An antibody Fv against integration host factor subunit alpha

A lysine stands out in this site, set near the start of a helix just beyond a short glycine-phenylalanine-serine loop. The target was integration host factor subunit alpha from Thermodesulfobacteriota, part of a bacterial DNA-bending protein. Every structure and every effect on binding described here was predicted by computation, and none was measured.

Target sequence: MAVTKDDIVARVHELGFSKKQAVDLVETLIEIMKSTLERGEDILISGFGKFCVKSKKPRRGRNPATGEDLMLRARRVITFKCSGKLRNKINAASPAPAVPAEADQSAMP

Starting Fv: VH: EVKLEESGGGLVQPGGSMKLSCAASGFTFSEHIMDWVRQSPEKGLEWVAEIKTKKSGYAIHYAESVKGRFTVSRDDSKSSVYLQMNSLRAEDTGIYYCSGDDFDYWGQGTLVTVSA VL: QVVLTQSPGIMSASPGEKVTITCSASSSIIAMYWFQQKPGTSPKLWIYSTSKLESGVPARFRGSGSGTSYSLTISRMEAEDAATYYCQQNNIDSSTFGGGTKLEIK

Modelled complex:
């Protein structure tokens, strides 16, 4: 079962915002993230992670039905890199194997 | 069918006092922030006060124009919100509405006239 | 204490005409709300969250804007749209309304 936008809105509402204010805050946050990524800019949330926009170059392909050449247009994808702080929090909640872990090498601000 | 009904308006002299009431039905009153909004021909709509829910500690906020003179309160057991207005001035004249959470619900208004 | 300035204060439009009402905020806000009021009635929430139409609001209405600049647009004026429109910003501890725009049908 996944936490939804409505679940997040309900939590914000519980902090003393009205229902519509809570919706406005959550949806505005999401729209800031969308427009930032649309511009090709990264989003860094300290202690959580980094959303990065990566470009995939145009490449030649072949229509499998006809054998004709086609050009696959340039695309952009979004990747997420978990901060070291978040990674540690997630792993502290999971049962770990008895094998000793390496020192934590990935921390983000 | 949500219903909000204001009462208690009328004529009052400058410096006088008046208490407005708003009775609510058709929704779970205790879960909604309640507001008072007034309207005059000179200023149009003007927010006056809010009172939040029990979960928010009944937090209260006022417009600067009424701070220190007006007191908002609510009684969740009676599904009612109140506005005590003291030291009334001519510029407080207008129609006073009570409004429900997010201004979705409005009463018909009650007229307050402050005149010598 | 955000001040909202509506423009124009009053205007007329013929049926079918495009109408634009603006609302400027003295500092950046997150969202704008719009109310419609006809004579002798209480205000009605018309547009919330800047661009979302309240239930029952005709699709010819549109809200837009960000930061300090917001607008309400009617794509094709109809006689029933004649009313006064108010913009509103709504904070956790305060709210303010614009001065209103009276829209009349020619």
């Amino acid at each position: 079962m996944a936490v939804t936008k409505d679940d997040i809105v309900a939590r914000v509402h519980e902090l003393g915002f009205s229902k519509k204010q809570a919706v406005d805050l959550v949806e505005t946050l999401i729209e800031i993230m969308k427009s930032t990524l649309e511009r090709g800019e990264d989003i860094l949330i300290s202690g959580f992670g980094k959303f990065c926009v990566k470009s995939k170059k145009p490449r030649r392909g072949r229509n499998p039905a006809t054998g004709e050449d086609l050009m696959l247009r340039a695309r952009r994808v979004i990747t997420f890199k978990c901060s070291g702080k978040l990674r540690n929090k997630i792993n502290a909640a999971s049962p770990a194997p008895a094998v000793p872990a390496e020192a934590d090498q990935s921390a983000m601000p | 069918e949500v219903k909000l009904e204001e009462s208690g308006g009328g004529l009052v002299q400058p410096g006088g006092s008046m208490k407005l009431s708003c009775a609510a039905s058709g929704f779970t009153f205790s879960e909604h922030i309640m507001d008072w909004v007034r309207q005059s021909p000179e200023k149009g709509l003007e927010w006056v006060a809010e009172i939040k829910t029990k979960k928010s500690g009944y937090a209260i906020h006022y417009a600067e124009s009424v701070k220190g003179r007006f007191t908002v309160s609510r009684d969740d057991s009676k599904s009612s919100v109140y506005l005590q207005m003291n030291s009334l001035r001519a510029e407080d004249t207008g129609i006073y509405y009570c409004s429900g959470d997010d201004f979705d619900y409005w009463g018909q208004g009650t007229l307050v006239t402050v005149s010598a | 204490q955000v001040v909202l300035t509506q423009s124009p204060g009053i205007m007329s439009a013929s049926p079918g005409e495009k109408v634009t009402i603006t609302c400027s905020a003295s500092s950046s806000i997150i969202a704008m709300y719009w109310f419609q009021q006809k004579p002798g009635t209480s205000p009605k929430l018309w547009i919330y969250s800047t661009s979302k139409l309240e239930s029952g609001v005709p699709a010819r209405f549109r809200g837009s804007g960000s930061g300090t600049s917001y607008s309400l647009t009617i794509s094709r004026m109809e006689a029933e749209d004649a009313a006064t429109y108010y913009c509103q910003q709504n904070n956790i501890d305060s709210s303010t309304f614009g001065g209103g725009t009276k829209l009349e049908i020619k």

Numbering runs sequentially along each chain and follows no antibody scheme. Binder residues are marked VH or VL, and unmarked residues belong to the target. Each step edited the template, meaning the best design up to then. The first template was the starting Fv, which could not be placed on the target with confidence.

Step 1. The edit VL Y48W gave a large predicted gain and became the template. The Fv now took up a defined pose, with this framework tryptophan, just ahead of CDR-L2, resting against K20 and V23 of the target helix. An indole offers a broader face than a phenol, and it probably covered the lysine's hydrocarbon stem and the neighbouring valine together.

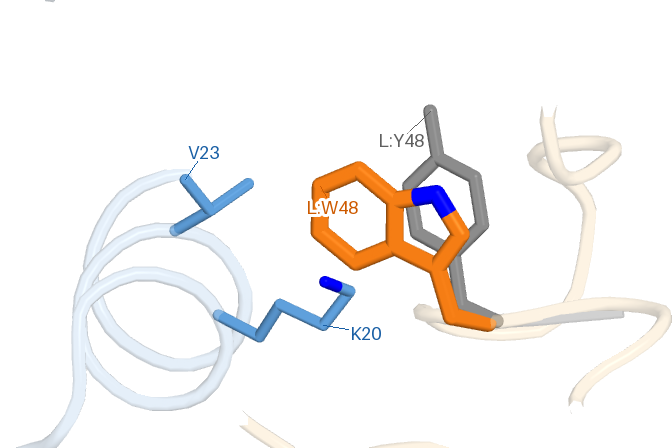
VL Y48W beside target K20 and V23, with the old side chain gray, the new one orange and the target's residues blue. Dashes in these pictures mark polar contacts in a single prediction; the text counts only contacts that most of the models share.

Step 2. With VL W48E, the design ranked lower, and the tryptophan stayed. The glutamate still lay against K20 and formed a salt bridge with it, but the contact with V23 disappeared, as did the packing between VL Y33 and D24. An exposed charge pair was apparently poor compensation for the lost nonpolar cover.

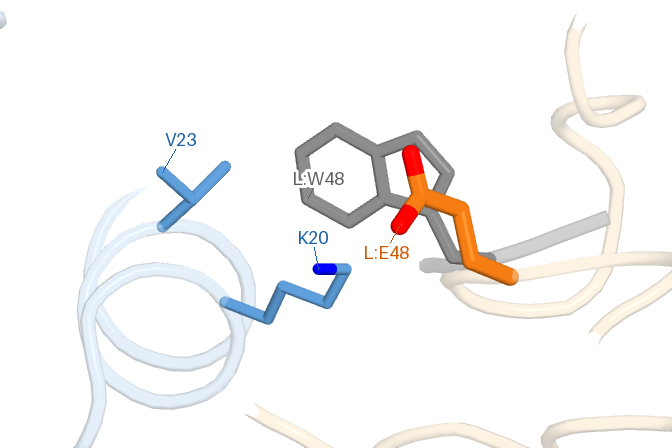
VL W48E with target K20 and V23.

Step 3. VL K52S made the modelled interaction much weaker and was discarded. In the template, this CDR-L2 lysine formed a salt bridge with E27, farther along the helix. Serine is too short and lacks the charge to replace it. The variant had no reliable pose, which suggested that this pairing helped fix the Fv in place.

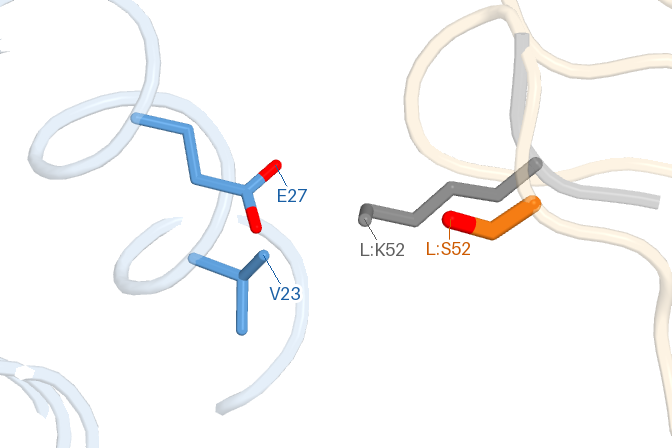
VL K52S with target V23 and E27.

Step 4. VH I33Q, VH K52Q, VL Y33K and VL W48Q together brought a large predicted loss, leaving the template unchanged. On the loop side, VH I33 had touched S18 and VH K52 had hydrogen-bonded to the G16 backbone. On the helix side, VL Y33 had lain against K20 and D24, hydrogen-bonding to the latter, while VL W48 covered K20 and V23. No dependable pose remained. Trading both rings for flexible polar chains may have contributed, but the edits could not be separated.

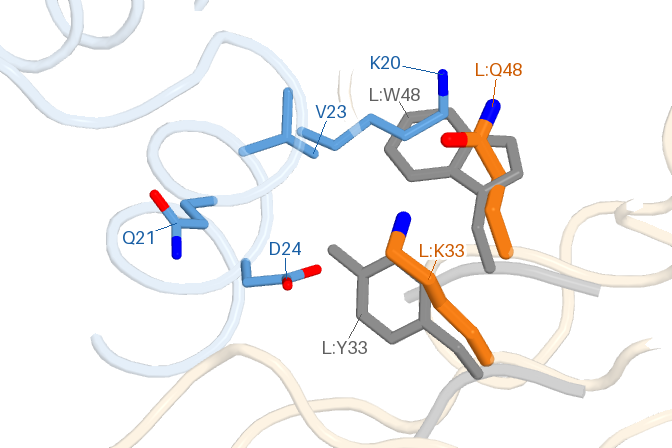
VL Y33K and VL W48Q, laid over the template's pose, with target K20, Q21, V23 and D24.

Step 5. After VL S49Y, the design ranked far lower and was set aside. The small CDR-L2 serine had hydrogen-bonded to D24, and with tyrosine there the complex could no longer be modelled confidently. Tyrosine also has a hydroxyl, but carries it much farther out on a bulky ring, which probably did not fit so close to the helix.

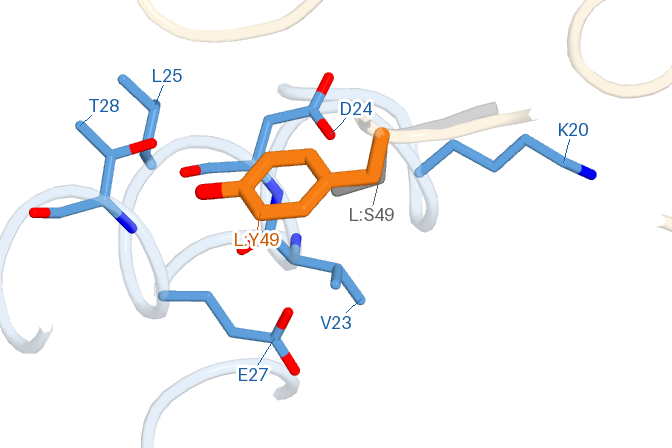
VL S49Y, laid over the template's pose, with target K20, V23, D24, L25, E27 and T28.

Step 6. Combining VL A31P, VL Y33N, VL S49V and VL N90G weakened the modelled interaction sharply, and none was kept. VL A31 had nestled against D24, VL Y33 and VL S49 had hydrogen-bonded to it, and VL N90 had only grazed Q21. The Fv lost its defined placement. Disturbing so much around one aspartate was a plausible cause, although no single edit could be blamed.

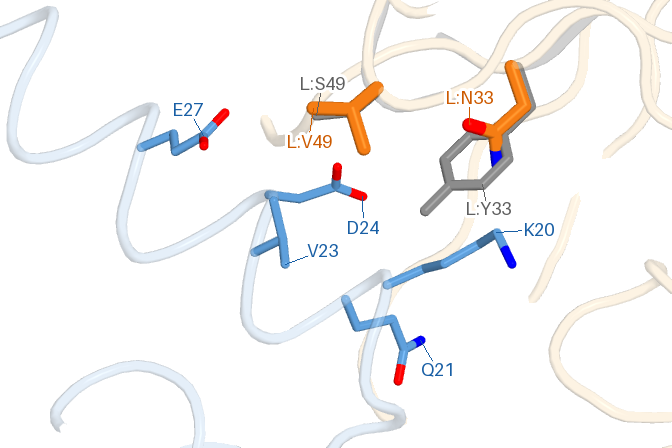
VL S49V and VL Y33N, laid over the template's pose, with target K20, Q21, V23, D24 and E27.

Step 7. VH I33F ranked higher and was carried forward. The CDR-H1 isoleucine had reached only S18, whereas phenylalanine spread across H13, G16, F17 and S18. Elsewhere, VL N90 settled against Q21 and VL I92 against G16. Glycine leaves the loop backbone exposed, and a flat ring likely suited that surface better than a shorter, branched chain.

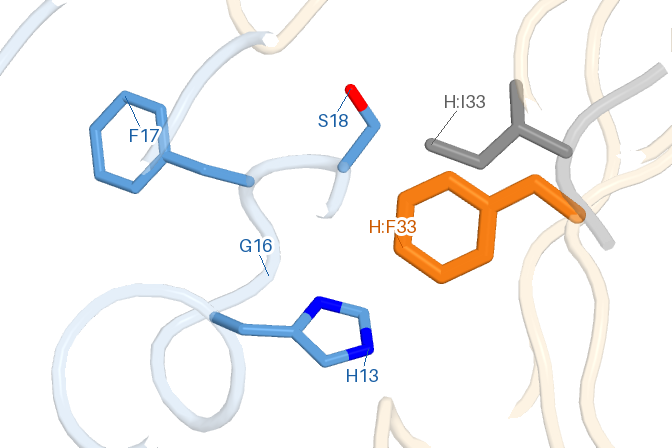
VH I33F with target H13, G16, F17 and S18.

Step 8. VL N91S left the ranking about level, so the template stood. Both asparagine and serine at this CDR-L3 position hydrogen-bonded to Q21 through their own backbone. A bond made by the main chain can survive a change of side chain, which probably explained the tolerance.

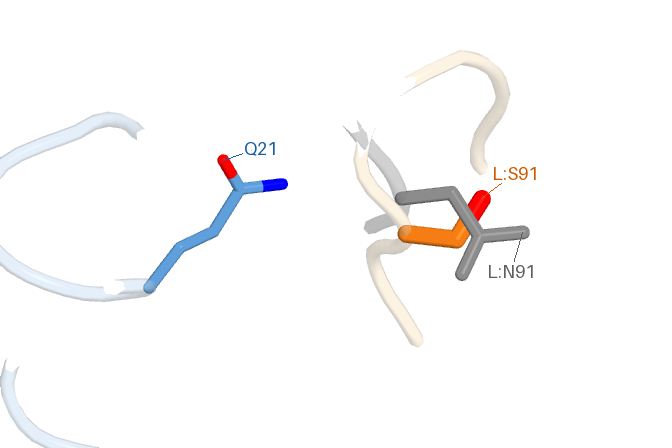
VL N91S with target Q21.

Step 9. The edit VH D102W produced a large predicted loss and was dropped. This CDR-H3 aspartate had hydrogen-bonded to S18 and to the backbone of K19 and K20, while also touching K20. Backbone NH groups at the start of a helix lack their usual partners, and a small carboxylate is well suited to cap them. Tryptophan could not supply that chemistry and added considerable bulk, and no trustworthy pose was found.

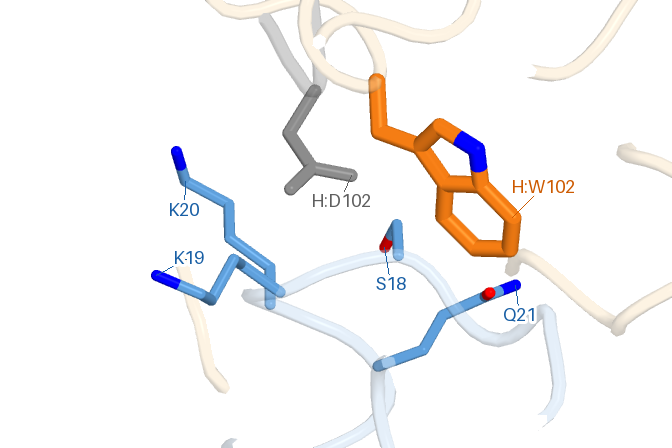
VH D102W, laid over the template's pose, with target S18, K19, K20 and Q21.

Step 10. With VL N90R, the modelled interaction was essentially unchanged, and the edit was not adopted here. Arginine lay against Q21 as asparagine had. Its charge found no salt-bridge partner on the target, so the extra length seemed to add little in this part of CDR-L3.

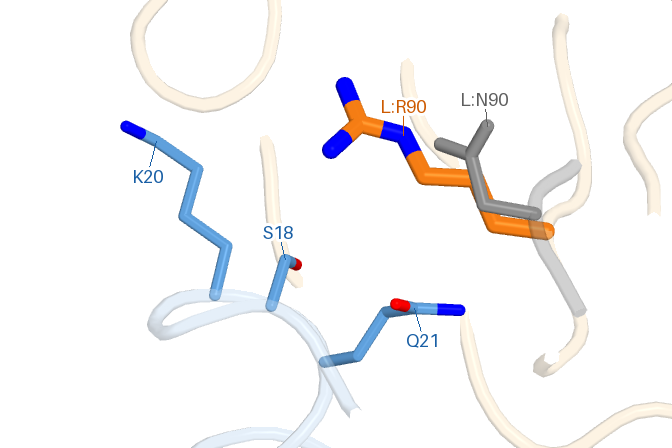
VL N90R with target S18, K20 and Q21.

Step 11. VL E54A brought neither a clear predicted gain nor a loss, and the template was retained. The CDR-L2 glutamate had merely brushed K20, and alanine made no lasting contact with the target. Despite their opposite charges, the glutamate and lysine had apparently been too loosely associated to matter.

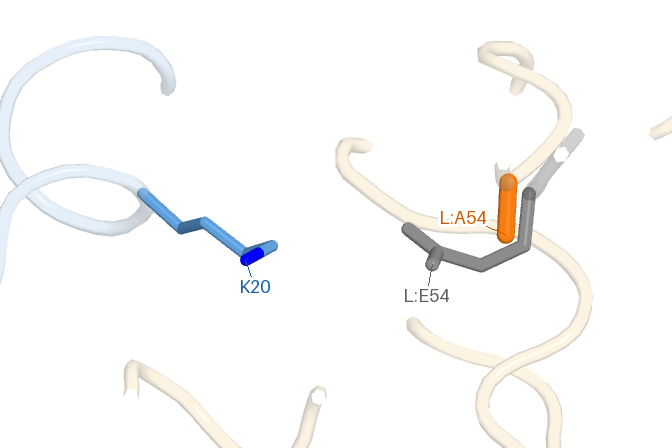
VL E54A with target K20.

Step 12. VL W48Y, restoring the starting residue, ranked lower and was not kept. Tyrosine held on to K20 but missed V23. VL Y33 also lost its packing with D24, and VL L45 its contact with K20, although VH K52 gained packing against G16. A pose survived this time, perhaps helped by VH F33. As in step 2, touching K20 without reaching V23 went with a weaker modelled interaction.

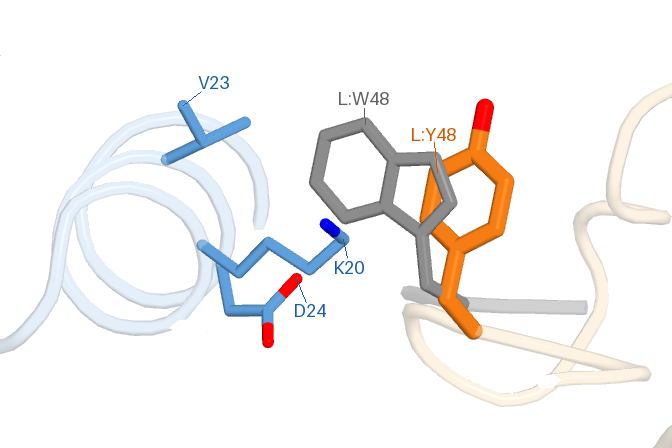
VL W48Y with target K20, V23 and D24.

Step 13. The set VH D102N, VH D104E, VL I30E and VL S49K ranked far lower, and the template stayed. The old residues had supplied the helix cap from VH D102, a salt bridge from VH D104 to K20, nonpolar contact from VL I30 to D24 and L25, and the VL S49 hydrogen bond to D24. The variant could not be positioned reliably. Neutralising the cap or putting an acid beside D24 could each have been costly, but neither was tested alone.

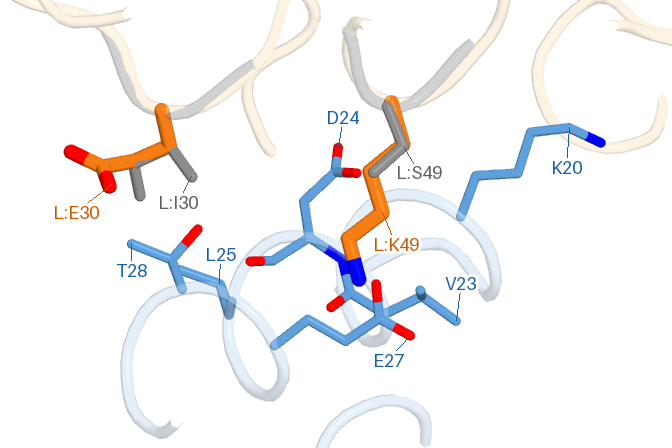
VL I30E and VL S49K, laid over the template's pose, with target K20, V23, D24, L25, E27 and T28.

Step 14. VH H32E, VL N90R, VL N91S and VL I92Y together strengthened the modelled interaction, and all four entered the template. VH position 32 had no steady contact before or after, and VL R90 and VL S91 kept the existing contacts with Q21. In CDR-L3, VL Y92 lay against G16 and F17 as isoleucine had, and added a hydrogen bond to the L15 backbone. Since the edits at VL 90 and 91 had each been neutral alone, the tyrosine was the likeliest contributor, though no variant isolated it.

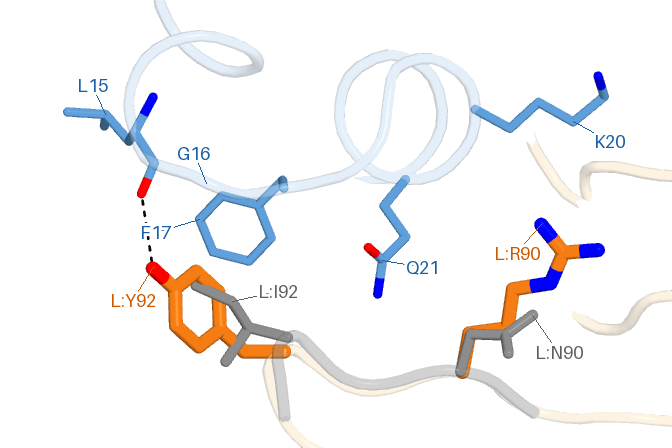
VL I92Y and VL N90R with target L15, G16, F17, K20 and Q21.

Step 15. A predicted loss followed VL R90L, so arginine remained. Leucine still touched Q21, and the contacts did not explain the difference. Asparagine and arginine had performed alike, so a polar side chain may simply have suited the glutamine's surroundings better.

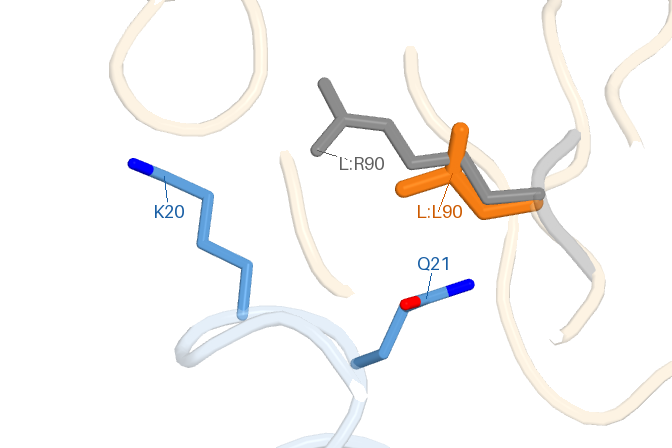
VL R90L with target K20 and Q21.

Step 16. With VH D102Q, VL Y33H, VL W48D and VL R90T, the modelled interaction became far weaker, and the set was discarded. It replaced the capping aspartate, both rings against K20, and the arginine beside Q21, and no convincing pose emerged. The result agreed with the earlier single-edit losses at VH 102 and VL 48, without showing each edit's share.

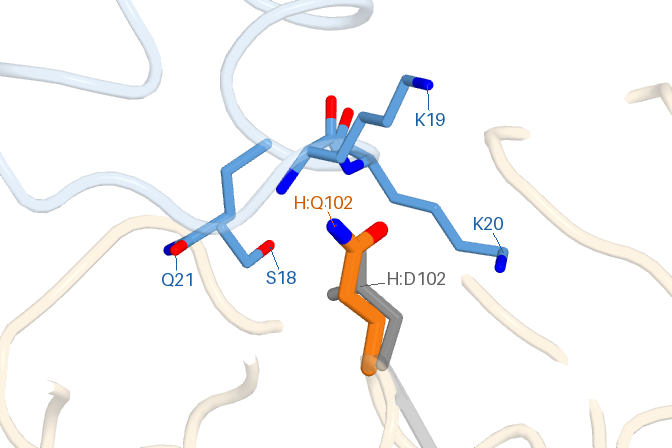
VH D102Q, laid over the template's pose, with target S18, K19, K20 and Q21.

Step 17. VL I30V ranked about the same, and the template kept its isoleucine. Either residue at this CDR-L1 position sat against D24, L25 and T28. Valine is also branched and nonpolar, and the carbon it lacks appeared unnecessary for covering this stretch of helix.

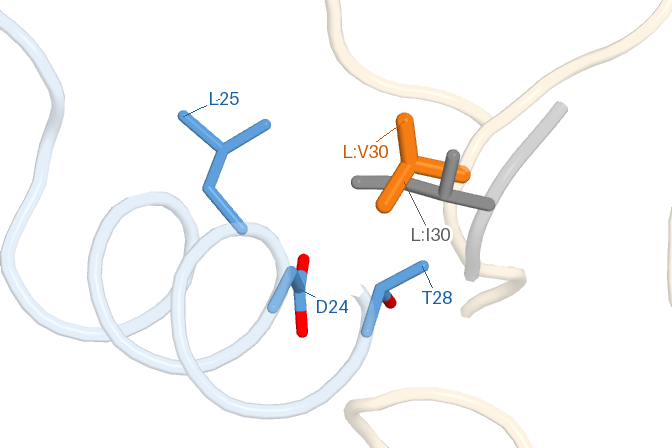
VL I30V with target D24, L25 and T28.

Step 18. VH S56T, VH D102E, VL Y33H and VL S49A jointly gave a large predicted loss and were not adopted. VH S56 in CDR-H2 had only skimmed G16, but the other positions had held the helix cap and the hydrogen bonds to D24. The pose became uncertain. Glutamate preserved the cap's charge with a longer reach, and alanine removed a hydroxyl, so either might have mattered, as might the smaller ring at VL 33.

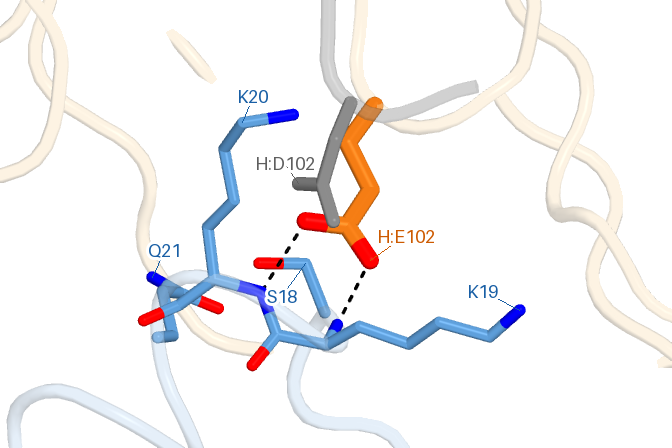
VH D102E with target S18, K19, K20 and Q21.

The best design overall was the template from step 14, carrying VH H32E, VH I33F, VL Y48W, VL N90R, VL N91S and VL I92Y. It ranked far higher than the starting Fv, and its interface was predicted with moderate confidence.

Final Fv: VH: EVKLEESGGGLVQPGGSMKLSCAASGFTFSEEFMDWVRQSPEKGLEWVAEIKTKKSGYAIHYAESVKGRFTVSRDDSKSSVYLQMNSLRAEDTGIYYCSGDDFDYWGQGTLVTVSA VL: QVVLTQSPGIMSASPGEKVTITCSASSSIIAMYWFQQKPGTSPKLWIWSTSKLESGVPARFRGSGSGTSYSLTISRMEAEDAATYYCQQRSYDSSTFGGGTKLEIK

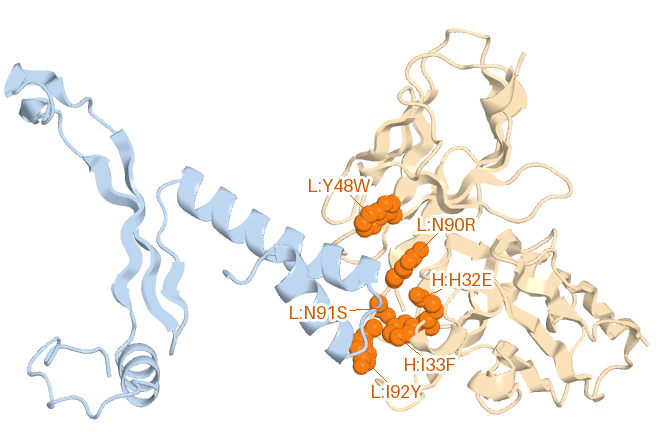
The whole final complex, with the target pale blue, the binder pale orange and the side chains that differ from the start shown as orange spheres.

On this target, the predictions favored broad aromatic faces combined with well-placed polar groups. Tryptophan at VL 48, spanning K20 and V23, outranked both tyrosine and glutamate. Phenylalanine at VH 33, lying over H13 and the G16 to S18 loop, outranked isoleucine. Tyrosine at VL 92, reaching the L15 backbone, was also favored, though only as part of a group.

Along the helix, the models favored aspartate at VH 102 to cap its start, a small hydrogen-bonding serine at VL 49 for D24, and lysine at VL 52 for E27. The single edit tried at each caused a large predicted loss. VL Y33 against K20 and D24, VH D104 paired with K20, and VH K52 at the G16 backbone also belonged to the modelled interface, but were changed only alongside other residues.

There was more freedom elsewhere: isoleucine or valine at VL 30, glutamate or alanine at VL 54, and asparagine or serine at VL 91. VL 90 accepted asparagine or arginine, while leucine ranked lower. The predictions argued against bulky rings at VH 102 or VL 49, removing the positive charge that meets E27, and giving up cover of V23 for a salt bridge to K20.